# A nanobody against UPF0122 protein FEZ08_09760

The target was UPF0122 protein FEZ08_09760, from the Terrabacteria group.

Target sequence: MEKKVRLISLYELYQQLFTEKQQAYFEEYYFEDLSLAEIAENHQVSRNAVHDQVKKVEHGLETYEAKLGMLEMAMTYEQLLEKIYAAESLETVKALLDEARIEVEVTIGRD

Starting nanobody, numbered sequentially along the chain: EVQLVESGGGVVQPGGSLRLSCVASRIVLQYRIMAWYRQTPGNQRDWLATIFSNGGTYYADSVKGRFTVSRDNAKNTVYLQMNSLRPEDTALYYCRDILRNYWGQGTLVTVSS

All the structures and binding effects here were computed, not measured.

## CDR1 and the flanking contacts

We begin in the binder's CDR1, with p.Val28Thr and p.Tyr31Phe. Val28 had rested against target Val5 and Ile8, and Tyr31 against target Met1 and Val5. The outcome was a large predicted loss of binding, and the starting design remained the current lead. The variant could not be placed reliably on the target. Threonine may have been too polar for this hydrophobic patch, or the tyrosine hydroxyl may have mattered.

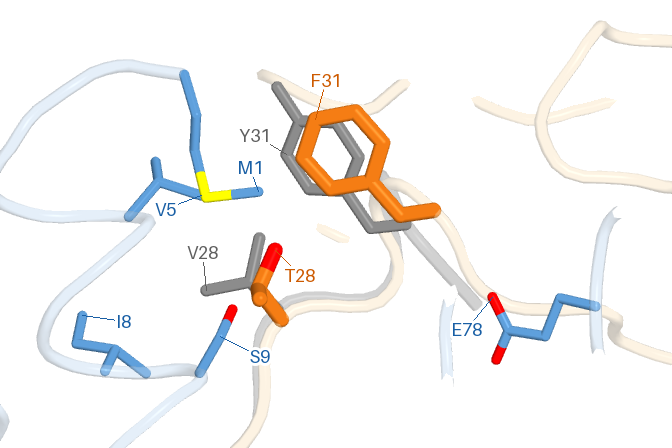
Mutations p.Val28Thr and p.Tyr31Phe near target Met1, Val5 and Ile8, with old side chains gray, new ones orange and target residues blue. These views use one predicted model apiece and draw its polar contacts as dashes; a bond that most other predictions lack is treated as absent in the text.

Next came p.Tyr58Lys in CDR2 with p.Leu99Asn in CDR3. Tyr58 had lain against target Tyr85 and Ala86, and Leu99 against target Tyr77, Glu78 and Leu81. Here's the takeaway: predicted binding deteriorated sharply. No convincing complex emerged. Both mutations put polar groups where broad nonpolar surfaces had met a target helix, so either could have been responsible.

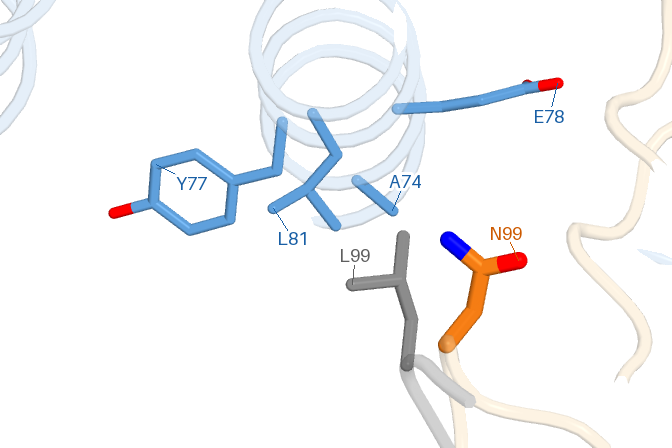
Mutation p.Leu99Asn, overlaid on the earlier pose, near target Tyr77, Glu78 and Leu81.

With p.Arg26Tyr, we return to CDR1, where the arginine had formed a salt bridge with target Glu27 and leaned on target Phe31. Modelled binding trailed that of the current lead, and the pose became uncertain. A tyrosine could plausibly meet the phenylalanine, but it had no positive charge to offer the glutamate.

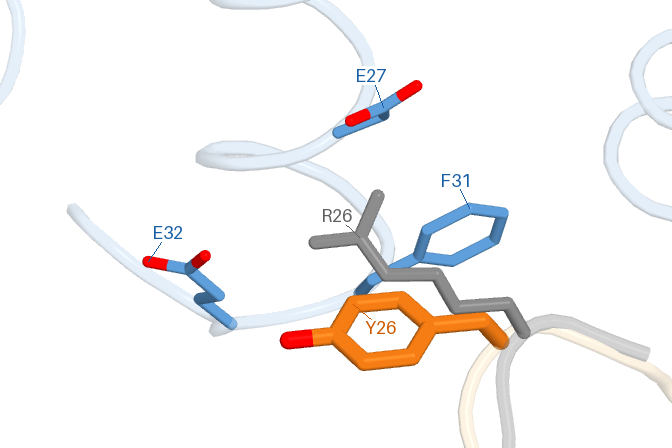
Mutation p.Arg26Tyr beside target Glu27, Phe31 and Glu32.

## Around target Glu82 and Tyr85

The mutation p.Asn54Ser shortened a CDR2 side chain that had been hydrogen-bonded to target Glu82. The outcome was a predicted gain in binding, and this variant became the current lead. Serine kept the bond to Glu82, so the contacts alone did not explain the gain. Perhaps its compact hydroxyl made that bond with less strain.

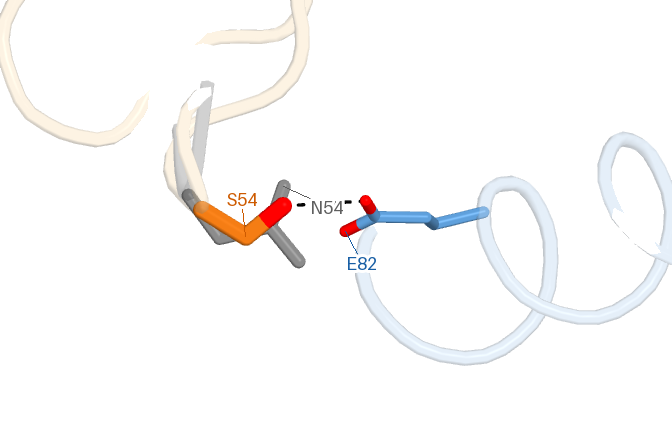
Mutation p.Asn54Ser beside target Glu82.

Onto that design went p.Ile33Pro in CDR1 and p.Tyr58Phe in CDR2. Ile33 had touched target Glu78 and Leu81, while Tyr58, in this lead, lay against target Tyr85. Predicted binding improved greatly, and both mutations joined Ser54 in the current lead.

Pro33 held on to Glu78 alone, while Phe58 spread across target Glu82, Tyr85 and Ala86. Binder Trp47, in the framework, and Thr50 now also met Tyr85, with Thr50 adding a hydrogen bond, although binder Leu99 lost touch with target Leu81. Proline may have stiffened the loop, and shedding the hydroxyl may have let the ring settle closer. We cannot divide the credit between them.

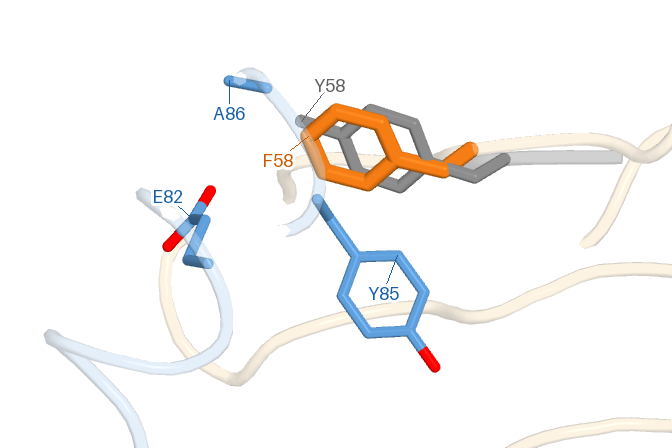
Mutation p.Tyr58Phe beside target Glu82, Tyr85 and Ala86.

Now consider p.Val28Ile with p.Gly56Ser. Binder Val28 had sat on target Val5 and Ile8, and Gly56, in CDR2, had only grazed target Glu82. Computed binding fell far behind that of the current lead. Ile28 kept the same partners and Ser56 gained a hydrogen bond to Glu82, but binder Phe58 lost its contact with that glutamate. Crowding at either site, or the loss of glycine's flexibility, may have outweighed the new bond.

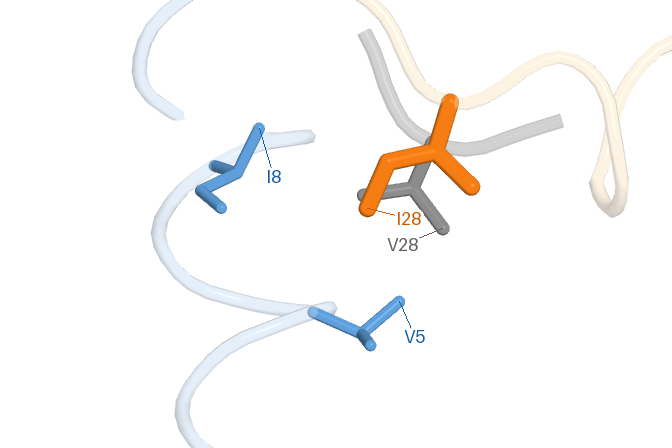
Mutation p.Val28Ile beside target Val5 and Ile8.

## Contacts across the three loops

Another variant combined the reversion p.Ser54Asn with p.Tyr102Asn in CDR3. Ser54 had bonded to target Glu82, while Tyr102 had both hydrogen-bonded to target Glu12 and rested against it. The outcome was a steep drop in predicted binding, with no dependable pose. Asn54 had been compatible with docking in the starting design, which cast some suspicion on the loss of the long aromatic side chain, though the pair did not isolate it.

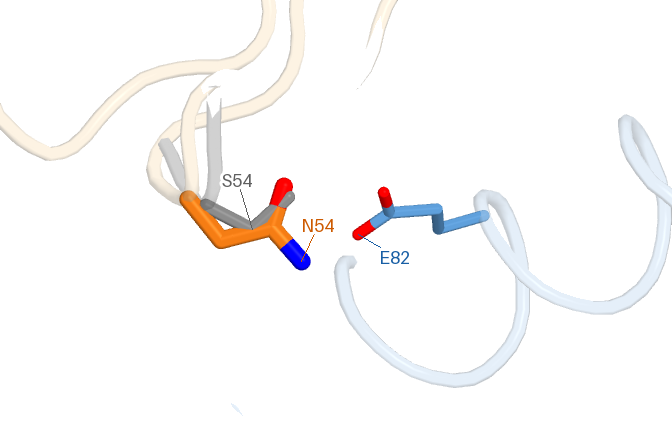
Mutation p.Ser54Asn, overlaid on the earlier pose, near target Glu82.

Then came p.Arg32Pro in CDR1 with p.Thr50Ser in CDR2. Arg32 had formed a salt bridge with target Glu12, and Thr50 had supplied packing and a hydrogen bond to target Tyr85. The takeaway: modelled binding deteriorated badly, and the nanobody found no well-defined position. Proline removed a charge and constrained the backbone, while serine kept the hydroxyl but gave up a methyl group. Either might have loosened the fit.

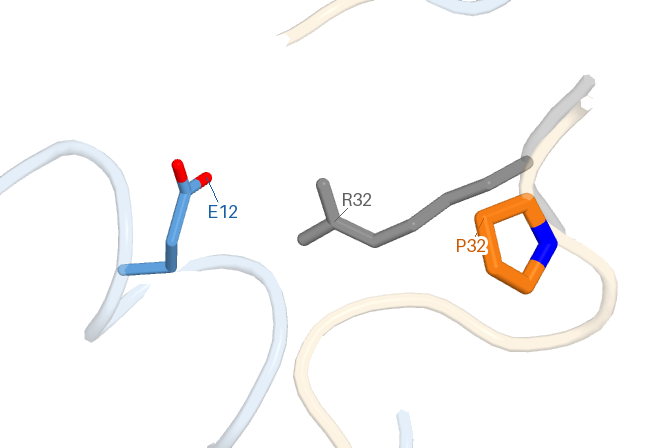
Mutation p.Arg32Pro, overlaid on the earlier pose, near target Glu12.

The mutation p.Ile98Leu swapped one isomer for another in CDR3, where the isoleucine had just brushed target Leu81 and Tyr85. Predicted binding trailed the current lead by a wide margin, and the docking was unreliable. Such faint contacts hardly explained that. Isoleucine's branching close to the backbone may have helped shape the loop.

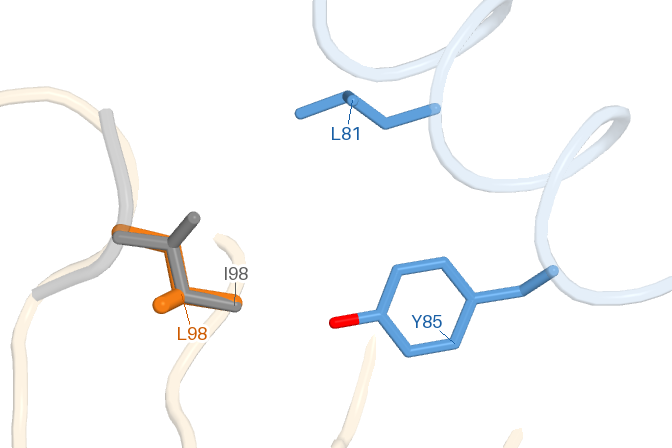
Mutation p.Ile98Leu, overlaid on the earlier pose, near target Leu81 and Tyr85.

We meet p.Tyr31Phe again, this time with p.Ser53Arg in CDR2. Tyr31 had covered target Met1 and Val5, and Ser53 had made both backbone and side-chain hydrogen bonds to target Glu78. The outcome was a heavy loss of computed binding, without a trustworthy pose. Arginine complements glutamate in charge, but may have been too long for this close contact. Phe31 had now appeared in two much poorer variants, though never on its own.

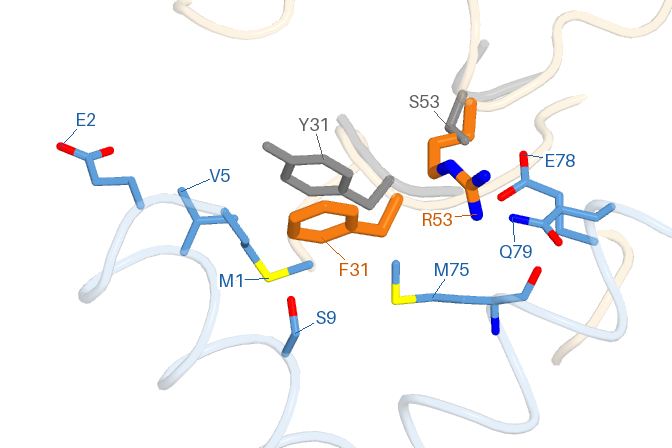
Mutations p.Tyr31Phe and p.Ser53Arg, overlaid on the earlier pose, near target Met1, Val5 and Glu78.

## The CDR2 phenylalanine

Binder Phe52 had stretched across target Glu78, Leu81, Glu82 and Tyr85, and p.Phe52Leu replaced its ring with a branched hydrocarbon. Predicted binding deteriorated severely. The model offered no secure placement, suggesting that hydrophobicity alone was insufficient and that the ring's size and flat shape mattered.

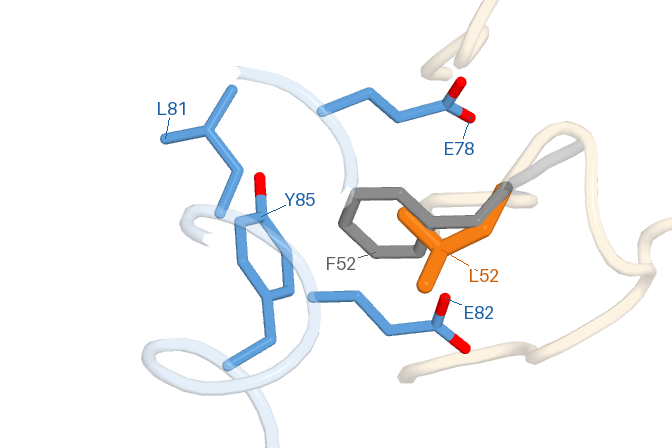
Mutation p.Phe52Leu, overlaid on the earlier pose, near target Glu78, Leu81, Glu82 and Tyr85.

At the same site, p.Phe52Asn put a small amide in place of the ring lying on that helix. Modelled binding was far below that of the current lead, again with an unresolved pose. Asparagine could in principle bond to the target's glutamates, but like leucine it probably covered too little of the surface around target Leu81 and Tyr85.

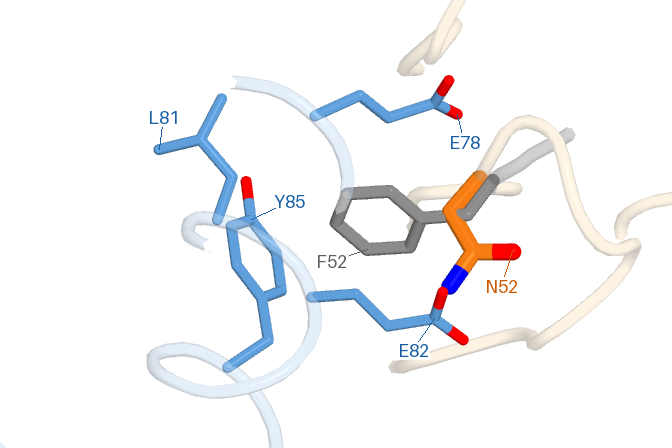
Mutation p.Phe52Asn, overlaid on the earlier pose, near target Glu78, Leu81, Glu82 and Tyr85.

## Polar contacts with the target's helices

The mutation p.Arg26Val revisited the binder arginine that had paired with target Glu27 and touched target Phe31. The outcome was a large predicted loss of binding, and no clear pose survived. Both an aromatic and a small aliphatic replacement had now fared worse, which pointed to a need for arginine's charge, probably along with its reach.

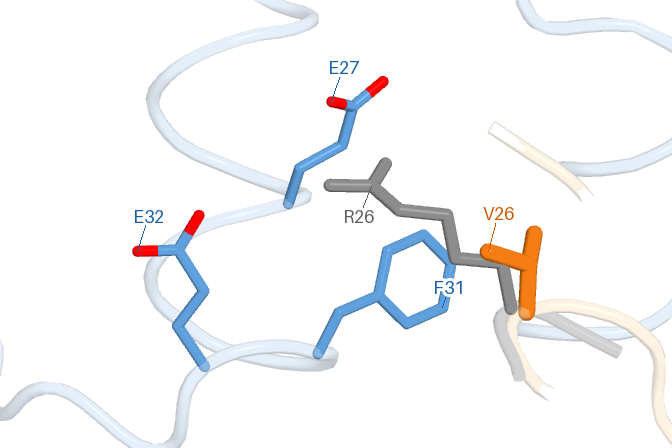
Mutation p.Arg26Val, overlaid on the earlier pose, near target Glu27, Phe31 and Glu32.

Take p.Arg32Tyr together with p.Ser54Phe. These introduced rings in place of the binder's salt bridge to target Glu12 and its hydrogen bond to target Glu82. Computed binding deteriorated greatly. The nanobody adopted a different pose, in which Tyr32 had no consistent partner and Phe54 lay against target Tyr11 and Gln15. Those polar links had probably helped fix the original orientation.

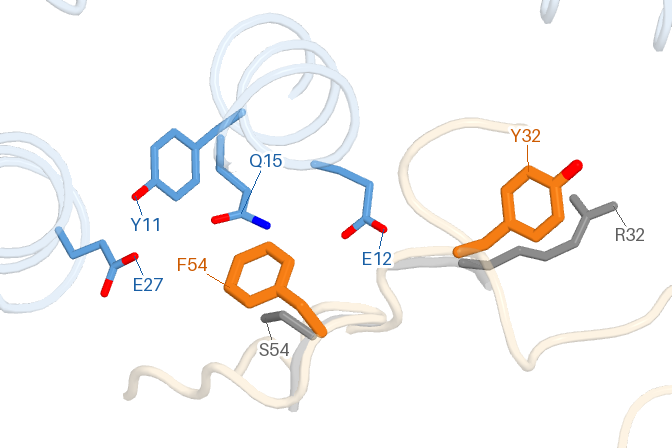
Mutations p.Arg32Tyr and p.Ser54Phe, with the old binder overlaid on the new pose, near target Tyr11, Glu12 and Gln15.

The mutation p.Tyr102Thr changed only the CDR3 tyrosine that had lain along target Glu12 and bonded to it. Predicted binding trailed that of the current lead. Thr102 made no lasting contact with the target. It still carried a hydroxyl but, like the asparagine tried earlier, presumably lacked the ring's reach and surface.

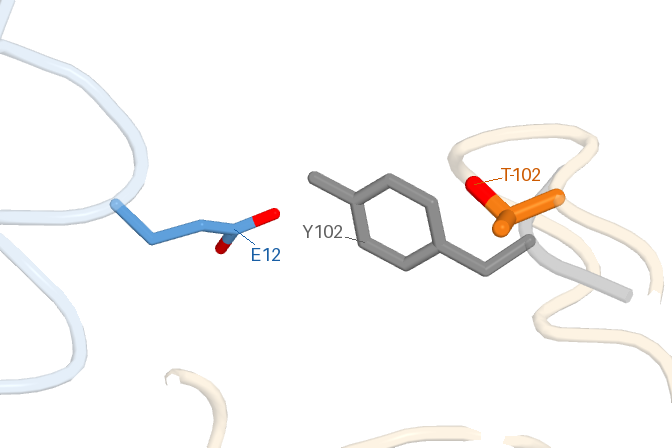
Mutation p.Tyr102Thr near target Glu12.

With p.Thr50Trp, a large ring replaced the binder threonine that had nestled against target Tyr85 and hydrogen-bonded to it. The outcome was a major loss of predicted binding, with no credible docking. Tryptophan removed the hydroxyl and was probably too bulky for a site already shared with binder Trp47 and Phe58.

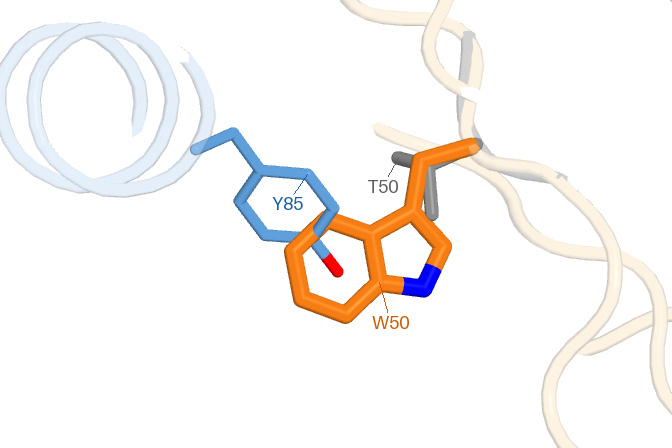
Mutation p.Thr50Trp, overlaid on the earlier pose, near target Tyr85.

## The interface as a whole

The best design carried p.Ile33Pro, p.Asn54Ser and p.Tyr58Phe. It was predicted to bind far better than the starting nanobody, and its interface was modelled with confidence.

Final sequence: EVQLVESGGGVVQPGGSLRLSCVASRIVLQYRPMAWYRQTPGNQRDWLATIFSSGGTFYADSVKGRFTVSRDNAKNTVYLQMNSLRPEDTALYYCRDILRNYWGQGTLVTVSS

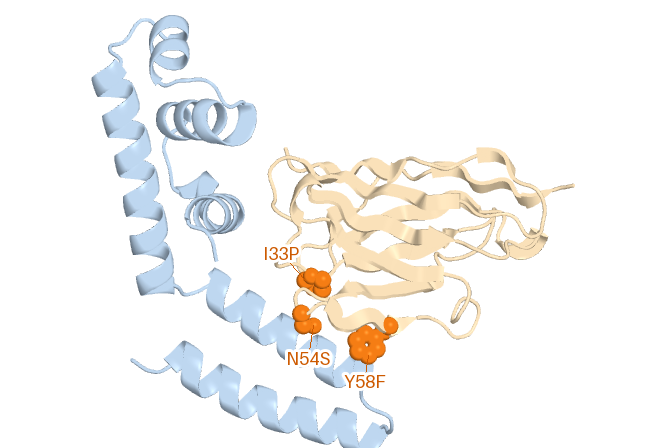
The final complex, with the target pale blue, the binder pale orange and side chains that differ from the start as orange spheres.

So what did this target want? Along the helix bearing target Glu78, Leu81, Glu82 and Tyr85, the predictions favored aromatic rings at binder Phe52 and Phe58, with small hydroxyl side chains at Thr50, Ser53 and Ser54 for hydrogen bonds. Binder Pro33, Trp47 and Leu99 completed that surface, and Ile98 was best kept despite its slight contact.

Elsewhere, they favored positive charge and reach: binder Arg26 for target Glu27, and binder Arg32, Arg100 and Tyr102 around target Glu12. Binder Val28 and Tyr31 covered the hydrophobic patch around target Val5. Support was firmest for binder positions 26, 50, 52, 54, 98 and 102, which were changed singly, while Trp47 and Arg100 were never varied.

The predictions argued against removing the ring at 52 or 102, neutralizing position 26, or adding bulk at 50. They also cautioned against assuming that a conservative swap is harmless, or that an extra hydrogen bond makes a better design.